Shaping a helical minibinder against a Paenibacillus chitinase

A phenylalanine set in a helix of the target lies at the heart of this site, among leucines and isoleucines bordered by lysine and arginine. The target is a Paenibacillus chitinase, possibly a single domain of it, and the binder is a 72-residue minibinder with two helices. All structures and effects on binding described here are computed, not measured.

Target sequence: MNEGLEKDRKRDLAALLANLSHETGGGWDAAPGGMLRWGLYWNENIAGRTGQNKSEFVDPASSKEYPGVPGKRYYGRGPIMLSWNFNYGLMSAIIYGDKNVLLRNPEWIAADGKLGFATAILFWMTPQAPKPSAHDVMIGRWKPAGEEKDKGLGPAGFGVSIMVLNGLEANLDESNGAIKRRIGHYLDITTKMGVDVTGEKLNTLGMQPF

Starting binder: WRRRDDDDDDDDDDKLRRRIRRLRRKWSKIQEFAELVAELFKELNENGEFSSESLDKFFEKFSEFRDDIRDL

Predicted complex (target, then binder):
């Protein structure tokens, strides 16, 4: 295995772990051991504090393919905060061969830690148009093209991986707390893995959502 | 008029279906790796950070996983 291929795999893993650390609750400056030690405790967003105007997290555009079940809500659950009917249905199709299993049982992702981490890894590895997979972004299989260029998406790197996971964090630099925390995790992990990411685009400044 | 983007939609659907089939064939490997990630995050929870040693050992497991699923 050549050195460049290993570096890409290390960056891919570091980006995965950094975003998971952020999504599971990230440290605060005042937290015991500092801001990078506490990302683990939150596996469910009950309040719907992101996207309250869509409290069920059912996207009308995807409802024909991934119909929401009456009485079920698809807010963030698991280590990647998996959200929306279309993501739950896609994960269900991969895991169970039936899109409806997790559409009927979204709460399983928060109740079963193995399932939760499995959905996180699958989400990282799975493209869903118009988005590439974050995995493909980090290993260089993806480059911005067409409308992606017009939206300022790129160059491939940690910043675009944030955009794959959460378009609401578009066009932000390190003055934003969430962006700062994701980048902090990424730099800590890449440093510990001996990978130099100098020059990589780490924030989302200049990008619009996919 | 017929919509030309219907043809493009069919292509994207086929690519997604092929990706899903590949992921399903590798599901046992994905599940094994998810368990390793969960264990690594238990260490983060207990210690507040990842150590260089645990990251190096985990990267070996990640590399095996990536080799197992390199067709994806």
């Amino acid at each position: 295995m050549n050195e460049g291929l290993e570096k890409d795999r290390k960056r891919d893993l570091a980006a995965l772990l950094a975003n998971l650390s952020h999504e599971t609750g990230g440290g605060w400056d005042a937290a015991p051991g500092g801001m990078l030690r506490w990302g683990l405790y939150w596996n469910e967003n009950i309040a719907g504090r992101t996207g309250q105007n869509k409290s069920e997290f059912v996207d009308p555009a995807s409802s024909k393919e991934y119909p929401g079940v009456p009485g079920k809500r698809y807010y963030g659950r698991g280590p990647i905060m998996l959200s929306w009917n279309f993501n739950y249905g896609l994960m269900s199709a991969i895991i169970y061969g039936d899109k409806n299993v997790l559409l009927r049982n979204p709460e399983w992702i928060a109740a079963d830690g193995k399932l939760g981490f499995a959905t996180a890894i699958l989400f990282w590895m799975t493209p869903q148009a118009p988005k590439p997979s974050a995995h493909d972004v980090m290993i260089g299989r993806w480059k911005p093209a067409g409308e992606e260029k017009d939206k300022g998406l790129g160059p491939a790197g940690f910043g675009v991986s944030i955009m794959v996971l959460n378009g609401l964090e578009a066009n932000l630099d390190e003055s934003n707390g969430a962006i700062k925390r994701r980048i902090g995790h990424y730099l800590d992990i890449t440093t510990k893995m001996g990978v130099d990411v100098t020059g990589e685009k780490l924030n989302t400044l200049g990008m619009q959502p996919f | 008029w017929r919509r030309r983007d219907d043809d493009d939609d069919d292509d994207d659907d086929d690519k997604l279906r092929r990706r899903i089939r590949r992921l399903r064939r590798k599901w046992s490997k994905i599940q094994e790796f998810a368990e390793l990630v969960a264990e690594l995050f238990k260490e983060l929870n207990e210690n507040g950070e990842f150590s260089s040693e645990s990251l190096d050992k985990f990267f070996e497991k990640f590399s095996e996983f990536r080799d197992d699923i390199r067709d994806l």

Each step mutates the current lead, initially the starting binder, and is judged against it. Mutations arrive in groups, so individual explanations are inferences.

The first step combines Ile20Thr, Asn47Asp and Glu49Ala, and the modelled interface deteriorates sharply. In the first helix, threonine no longer reaches target Leu90 as isoleucine did, while in the connecting loop, alanine gives up the salt bridge to target Lys192. Position 47 has little contact either way. The binder shifts, plausibly because it is loosened at both ends.

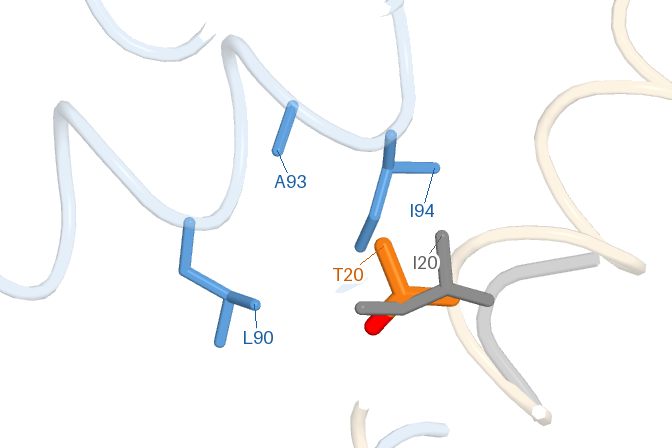
Ile20Thr beside target Leu90, Ala93 and Ile94, with the old side chain gray, the new one orange and target residues blue. Dashes in these pictures mark polar contacts in a single prediction; the description keeps to bonds found in a majority of the models.

Phe33Val, Leu55Trp and Arg66Asp also bring a large deterioration. Valine still touches target Ile121, but tryptophan, in the second helix, leaves target Ile189 and Lys192 for Lys10 and Leu13, suggesting a poor fit. Aspartate trades a hydrogen bond with target His135 for a salt bridge with Arg9.

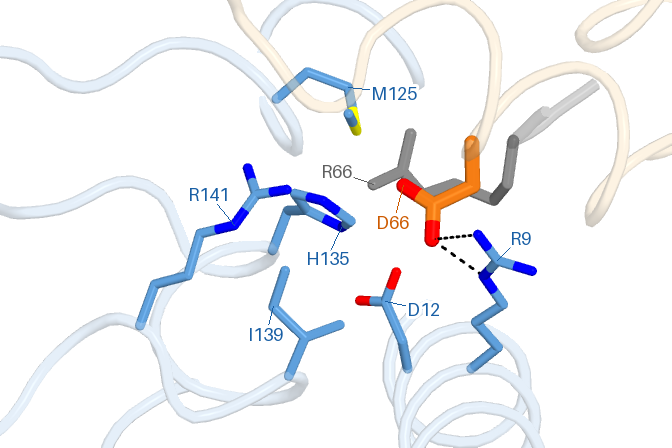
Arg66Asp with target Arg9, His135 and Arg141.

With Arg24Met, Glu35Tyr and Phe59His, the interface deteriorates so far that the binder cannot be placed reliably. The original residues hydrogen-bond to the backbone of target Ile94, pair with Lys114 and rest against Leu13 and Met193, respectively. Any of these may be missed.

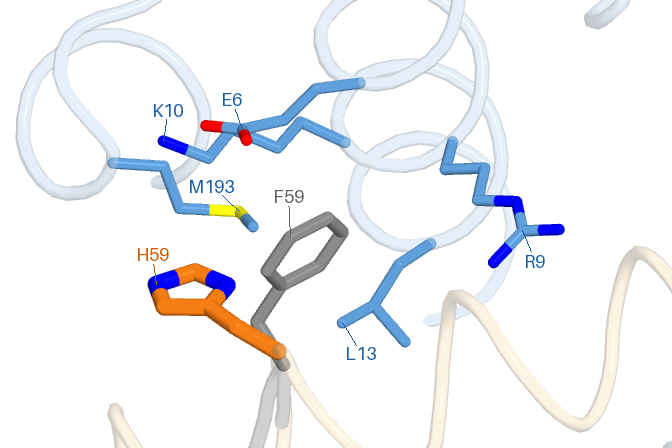
Phe59His, laid onto the earlier pose, with target Lys10, Leu13 and Met193.

Arg19Leu, Leu44Phe and Gly48Phe cause a steep deterioration. Leucine cannot replace the arginine's hydrogen bond to the backbone of target Met125. Phe44 gains contact with target Ile189 and Lys192, but Phe48 only grazes the surface, and the second helix loses some packing.

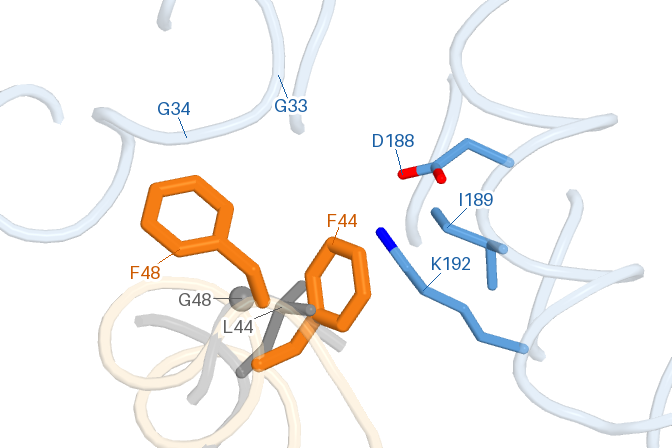
Leu44Phe and Gly48Phe near target Ile189 and Lys192, with the old binder laid onto the new pose.

After Asn45Phe, Gly48Trp and Ser52Tyr, the modelled interface deteriorates greatly. Phe45 reaches target Trp38, while Trp48 finds little to hold. The binder moves, and both Ser52's hydrogen bond to target Lys192 and that of binder Phe50's backbone disappear. Large rings around the loop may disturb this close polar fit.

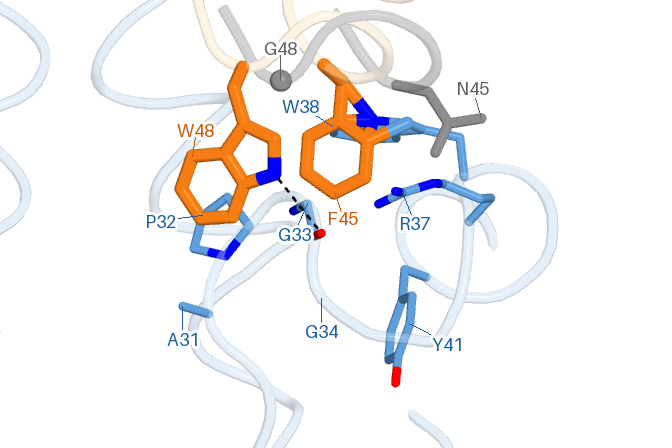
Asn45Phe and Gly48Trp near target Arg37, Trp38 and Tyr41.

Phe41Tyr, Leu44Ile and Ser63Pro produce a marked deterioration. Tyrosine keeps most of the phenylalanine's hydrophobic contacts and adds hydrogen bonds to target Thr24 and Gly39, but the pose shifts. Position 44 stays peripheral. Proline loses the backbone hydrogen bond to target Arg9 and probably strains the second helix.

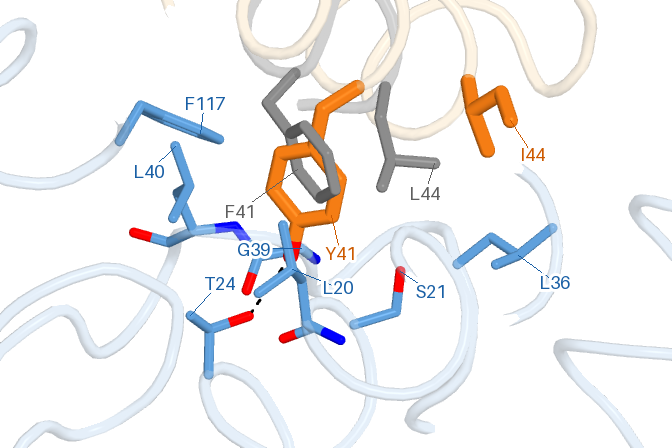
Phe41Tyr and Leu44Ile with target Leu20, Thr24, Gly39 and Phe117.

Next come Leu23Asn, Ile30Val and Leu55Tyr, and the interface deteriorates severely, leaving no dependable pose. All three alter hydrophobic contacts: with target Ile94, with Ile121 and Leu122, and with Ile189 and Met193, respectively. Without a trustworthy structure, the cause remains open.

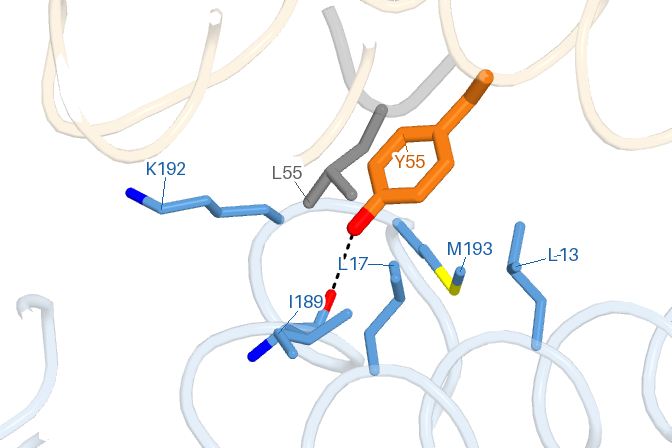
Leu55Tyr with target Ile189, Lys192 and Met193.

Ile20Met, Arg24Val and Leu40Trp likewise bring a drastic deterioration and an uncertain placement. The first two change residues that grip target Ile94, and valine has no side-chain hydrogen-bond donor. Tryptophan may be too bulky where leucine meets target Leu17.

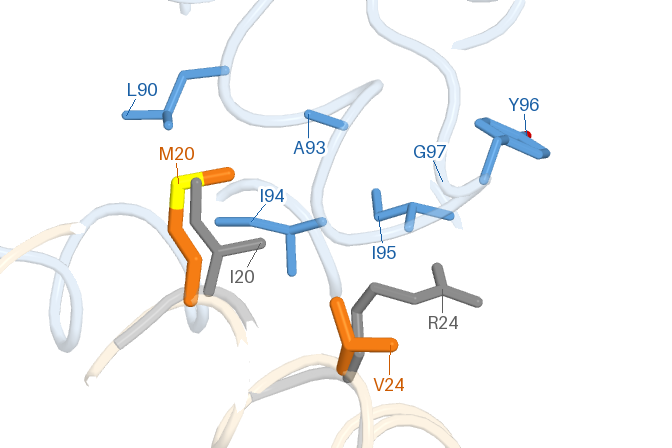
Ile20Met and Arg24Val with target Leu90, Ala93 and Ile94.

Under Arg24Val, Phe50Tyr and Phe62Trp, the modelled interface again deteriorates heavily. Tyr50 adds a hydrogen bond to target Ser21, and Trp62 adds one to the Arg9 backbone while reaching Leu16. Val24 still touches target Ile94 but loses the bond to its backbone. That loss is a candidate cause, though the contacts alone hardly explain so large a decline.

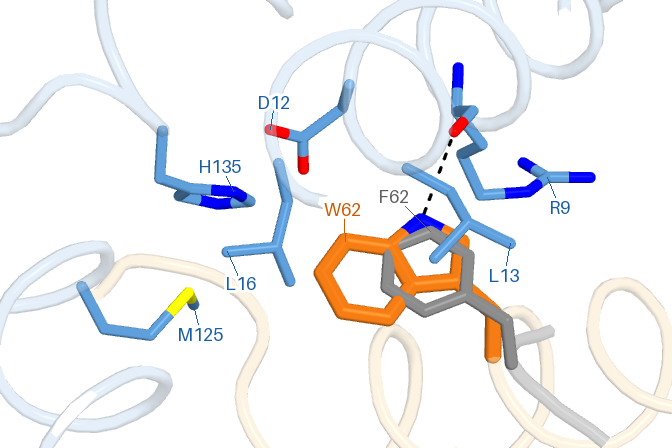
Phe62Trp with target Arg9, Asp12, Leu13 and Leu16.

Arg24Met, Phe41Tyr and Asn45Tyr lead to a large deterioration, with no convincing pose. Methionine removes the arginine's donor groups, tyrosine brings a hydroxyl to a position among target Leu17, Leu20 and Phe117, and a marginal asparagine becomes bulky. Every variant lacking Arg24 has fared badly, though always alongside other mutations.

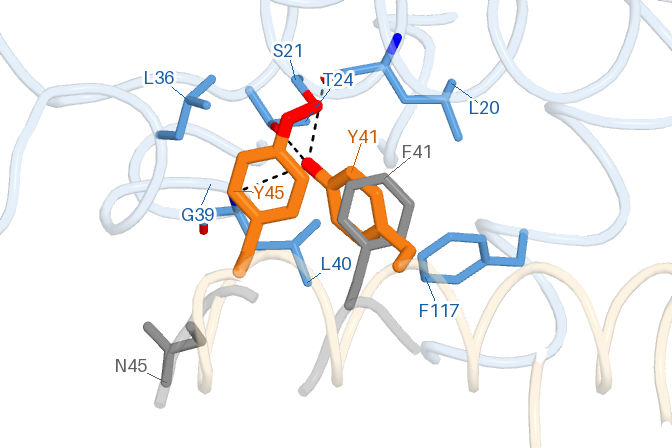
Phe41Tyr and Asn45Tyr with target Leu20, Thr24 and Phe117.

When Leu55Phe, Phe59Thr and Arg66Asn are introduced, the interface deteriorates substantially. Phe55 keeps the leucine's contacts and adds target Leu17, while Asn66 leaves target His135 for Arg9. Thr59 retains only target Lys10 from the broad patch that phenylalanine covered, making lost packing a likely contributor.

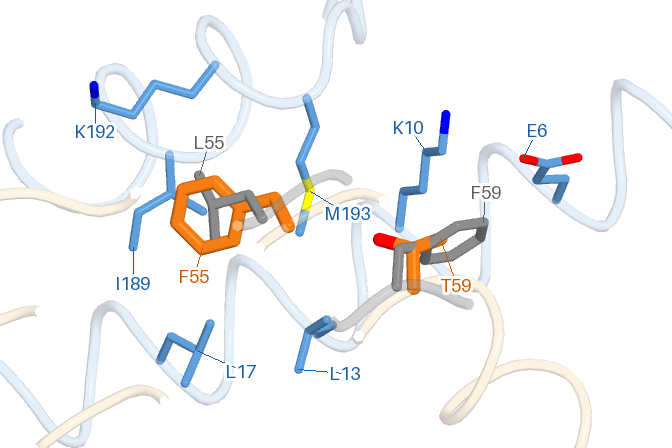
Phe59Thr and Leu55Phe with target Lys10, Leu13, Leu17 and Met193.

With Trp1Ser, Arg66Leu and Arg70Ala, the modelled interface improves, and this design becomes the current lead. Position 1 makes no lasting contact, and position 70 only skirts target Arg141. Leu66 gives up the hydrogen bond to target His135 but lies against both that residue and Arg9. Removing positive charge near Arg141 may relieve repulsion. The aspartate and asparagine tried earlier also removed it, but lost His135 and came with other changes.

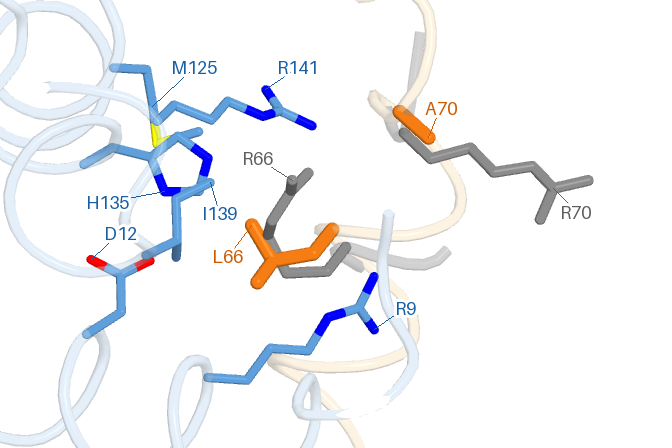
Arg66Leu and Arg70Ala with target Arg9, His135 and Arg141.

Applied to this new lead, Leu40Pro, Phe59Trp and Phe62His cause a pronounced deterioration. Proline loses target Leu17 and probably distorts the first helix. Trp59 no longer touches target Leu13 or Met193, and His62 disengages from Asp12 and Leu13, so much of the cover over Leu13 is gone.

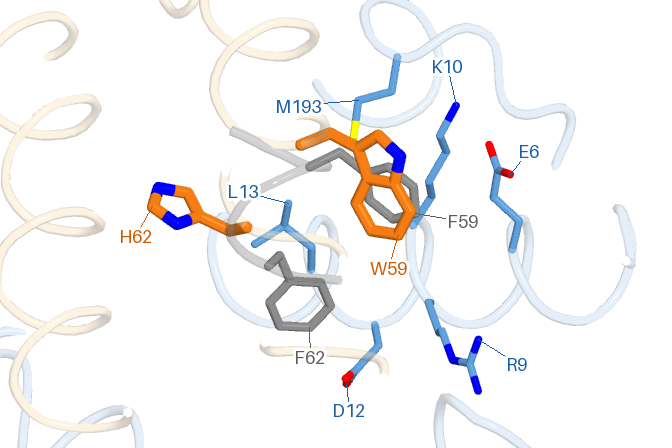
Phe59Trp and Phe62His with target Asp12, Leu13 and Met193.

Phe59Pro, Phe62Trp and Phe65Arg make the interface deteriorate strongly. Proline, a poor helix former, keeps only target Lys10 and Leu13. Trp62 exchanges target Asp12 for Leu16, and the charged Arg65 abandons target Ile121. The backbone bond from binder Ser63 to target Arg9 also goes, consistent with a disturbed second helix.

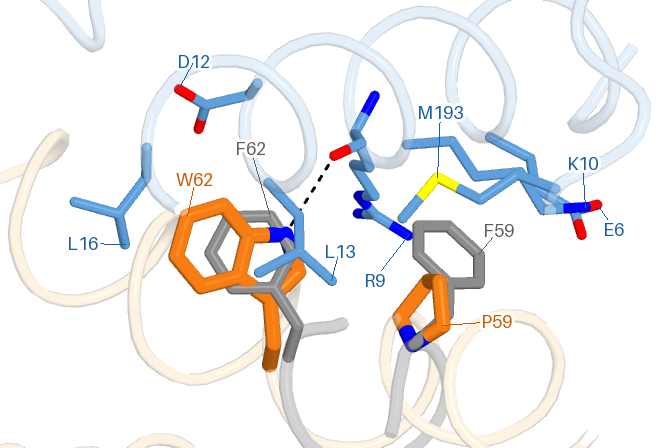
Phe59Pro and Phe62Trp with target Lys10, Leu13, Leu16 and Met193.

Phe58Met, Phe62Val and Leu66Lys give a clear, though more moderate, deterioration. Methionine maintains contact with target Leu13, whereas valine appears too short to reach it. Lysine loses target His135 and returns a positive charge to the neighbourhood of Arg9.

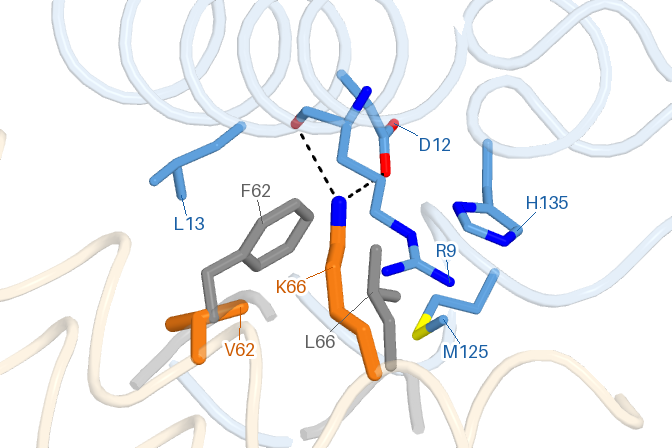
Leu66Lys and Phe62Val with target Arg9, Leu13 and His135.

With Leu23Gln, Phe33Leu and Val37Leu, the modelled interface improves, and all three are carried forward. Glutamine preserves the contact with target Ile94 while adding hydrogen bonds to Thr126 and the Met125 backbone, which the shorter asparagine tried earlier may not have reached. Leu33 still meets target Ile121, and Leu37 now spans Phe117 and Ile121. Better packing and new polar contacts could both contribute.

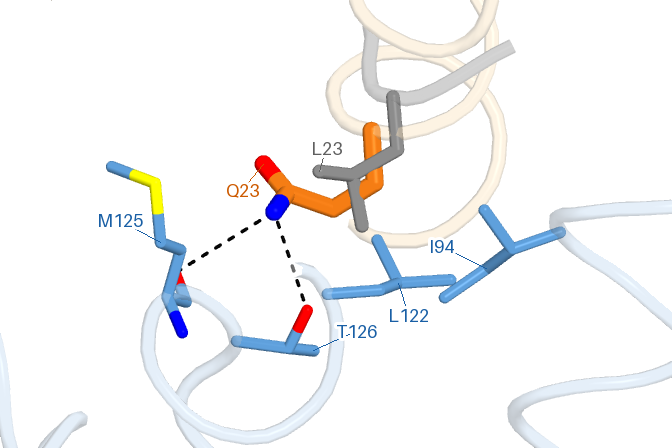
Leu23Gln with target Ile94, Met125 and Thr126.

This design is the best overall, carrying Trp1Ser, Leu23Gln, Phe33Leu, Val37Leu, Arg66Leu and Arg70Ala. Its interface is predicted with confidence and is greatly improved over the start.

Final binder: SRRRDDDDDDDDDDKLRRRIRRQRRKWSKIQELAELLAELFKELNENGEFSSESLDKFFEKFSEFLDDIADL

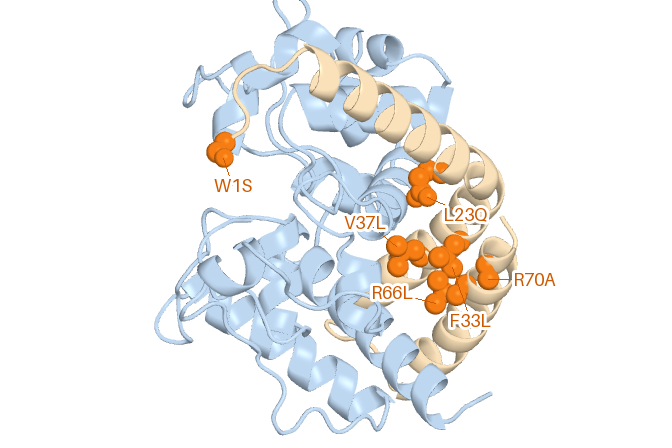
The whole final complex, with the target pale blue, the binder pale orange and side chains that differ from the start as orange spheres.

The predictions favor a long hydrophobic face with polar anchors at its edges. On the binder's first helix, Ile20 covers target Leu90 and Ile94, while Trp27, Ile30, Leu33, Leu37 and Phe41 follow the surface from target Leu122 past Ile121 and Phe117 to Leu17. Small alanines at 34 and 38 sit against Phe117. On the second helix, the favored residues are leucine at 55 against target Ile189 and Met193, phenylalanines at 58, 59 and 62 over Leu13, and an uncharged, hydrophobic side chain at 66 beside His135.

At the edges, the preferred design has Arg19, Gln23 and Arg24 donating hydrogen bonds to the target backbone, and Glu35, Glu49 and Asp67 pairing with target Lys114, Lys192 and Arg9. Binder Phe50 and Ser52 also hold Lys192. With the caution that no mutation is tested alone, the predictions argue against helical prolines, aromatic residues at 48, 52 or 55, positive charge at 66, and replacing Arg24, Phe59 or Phe62.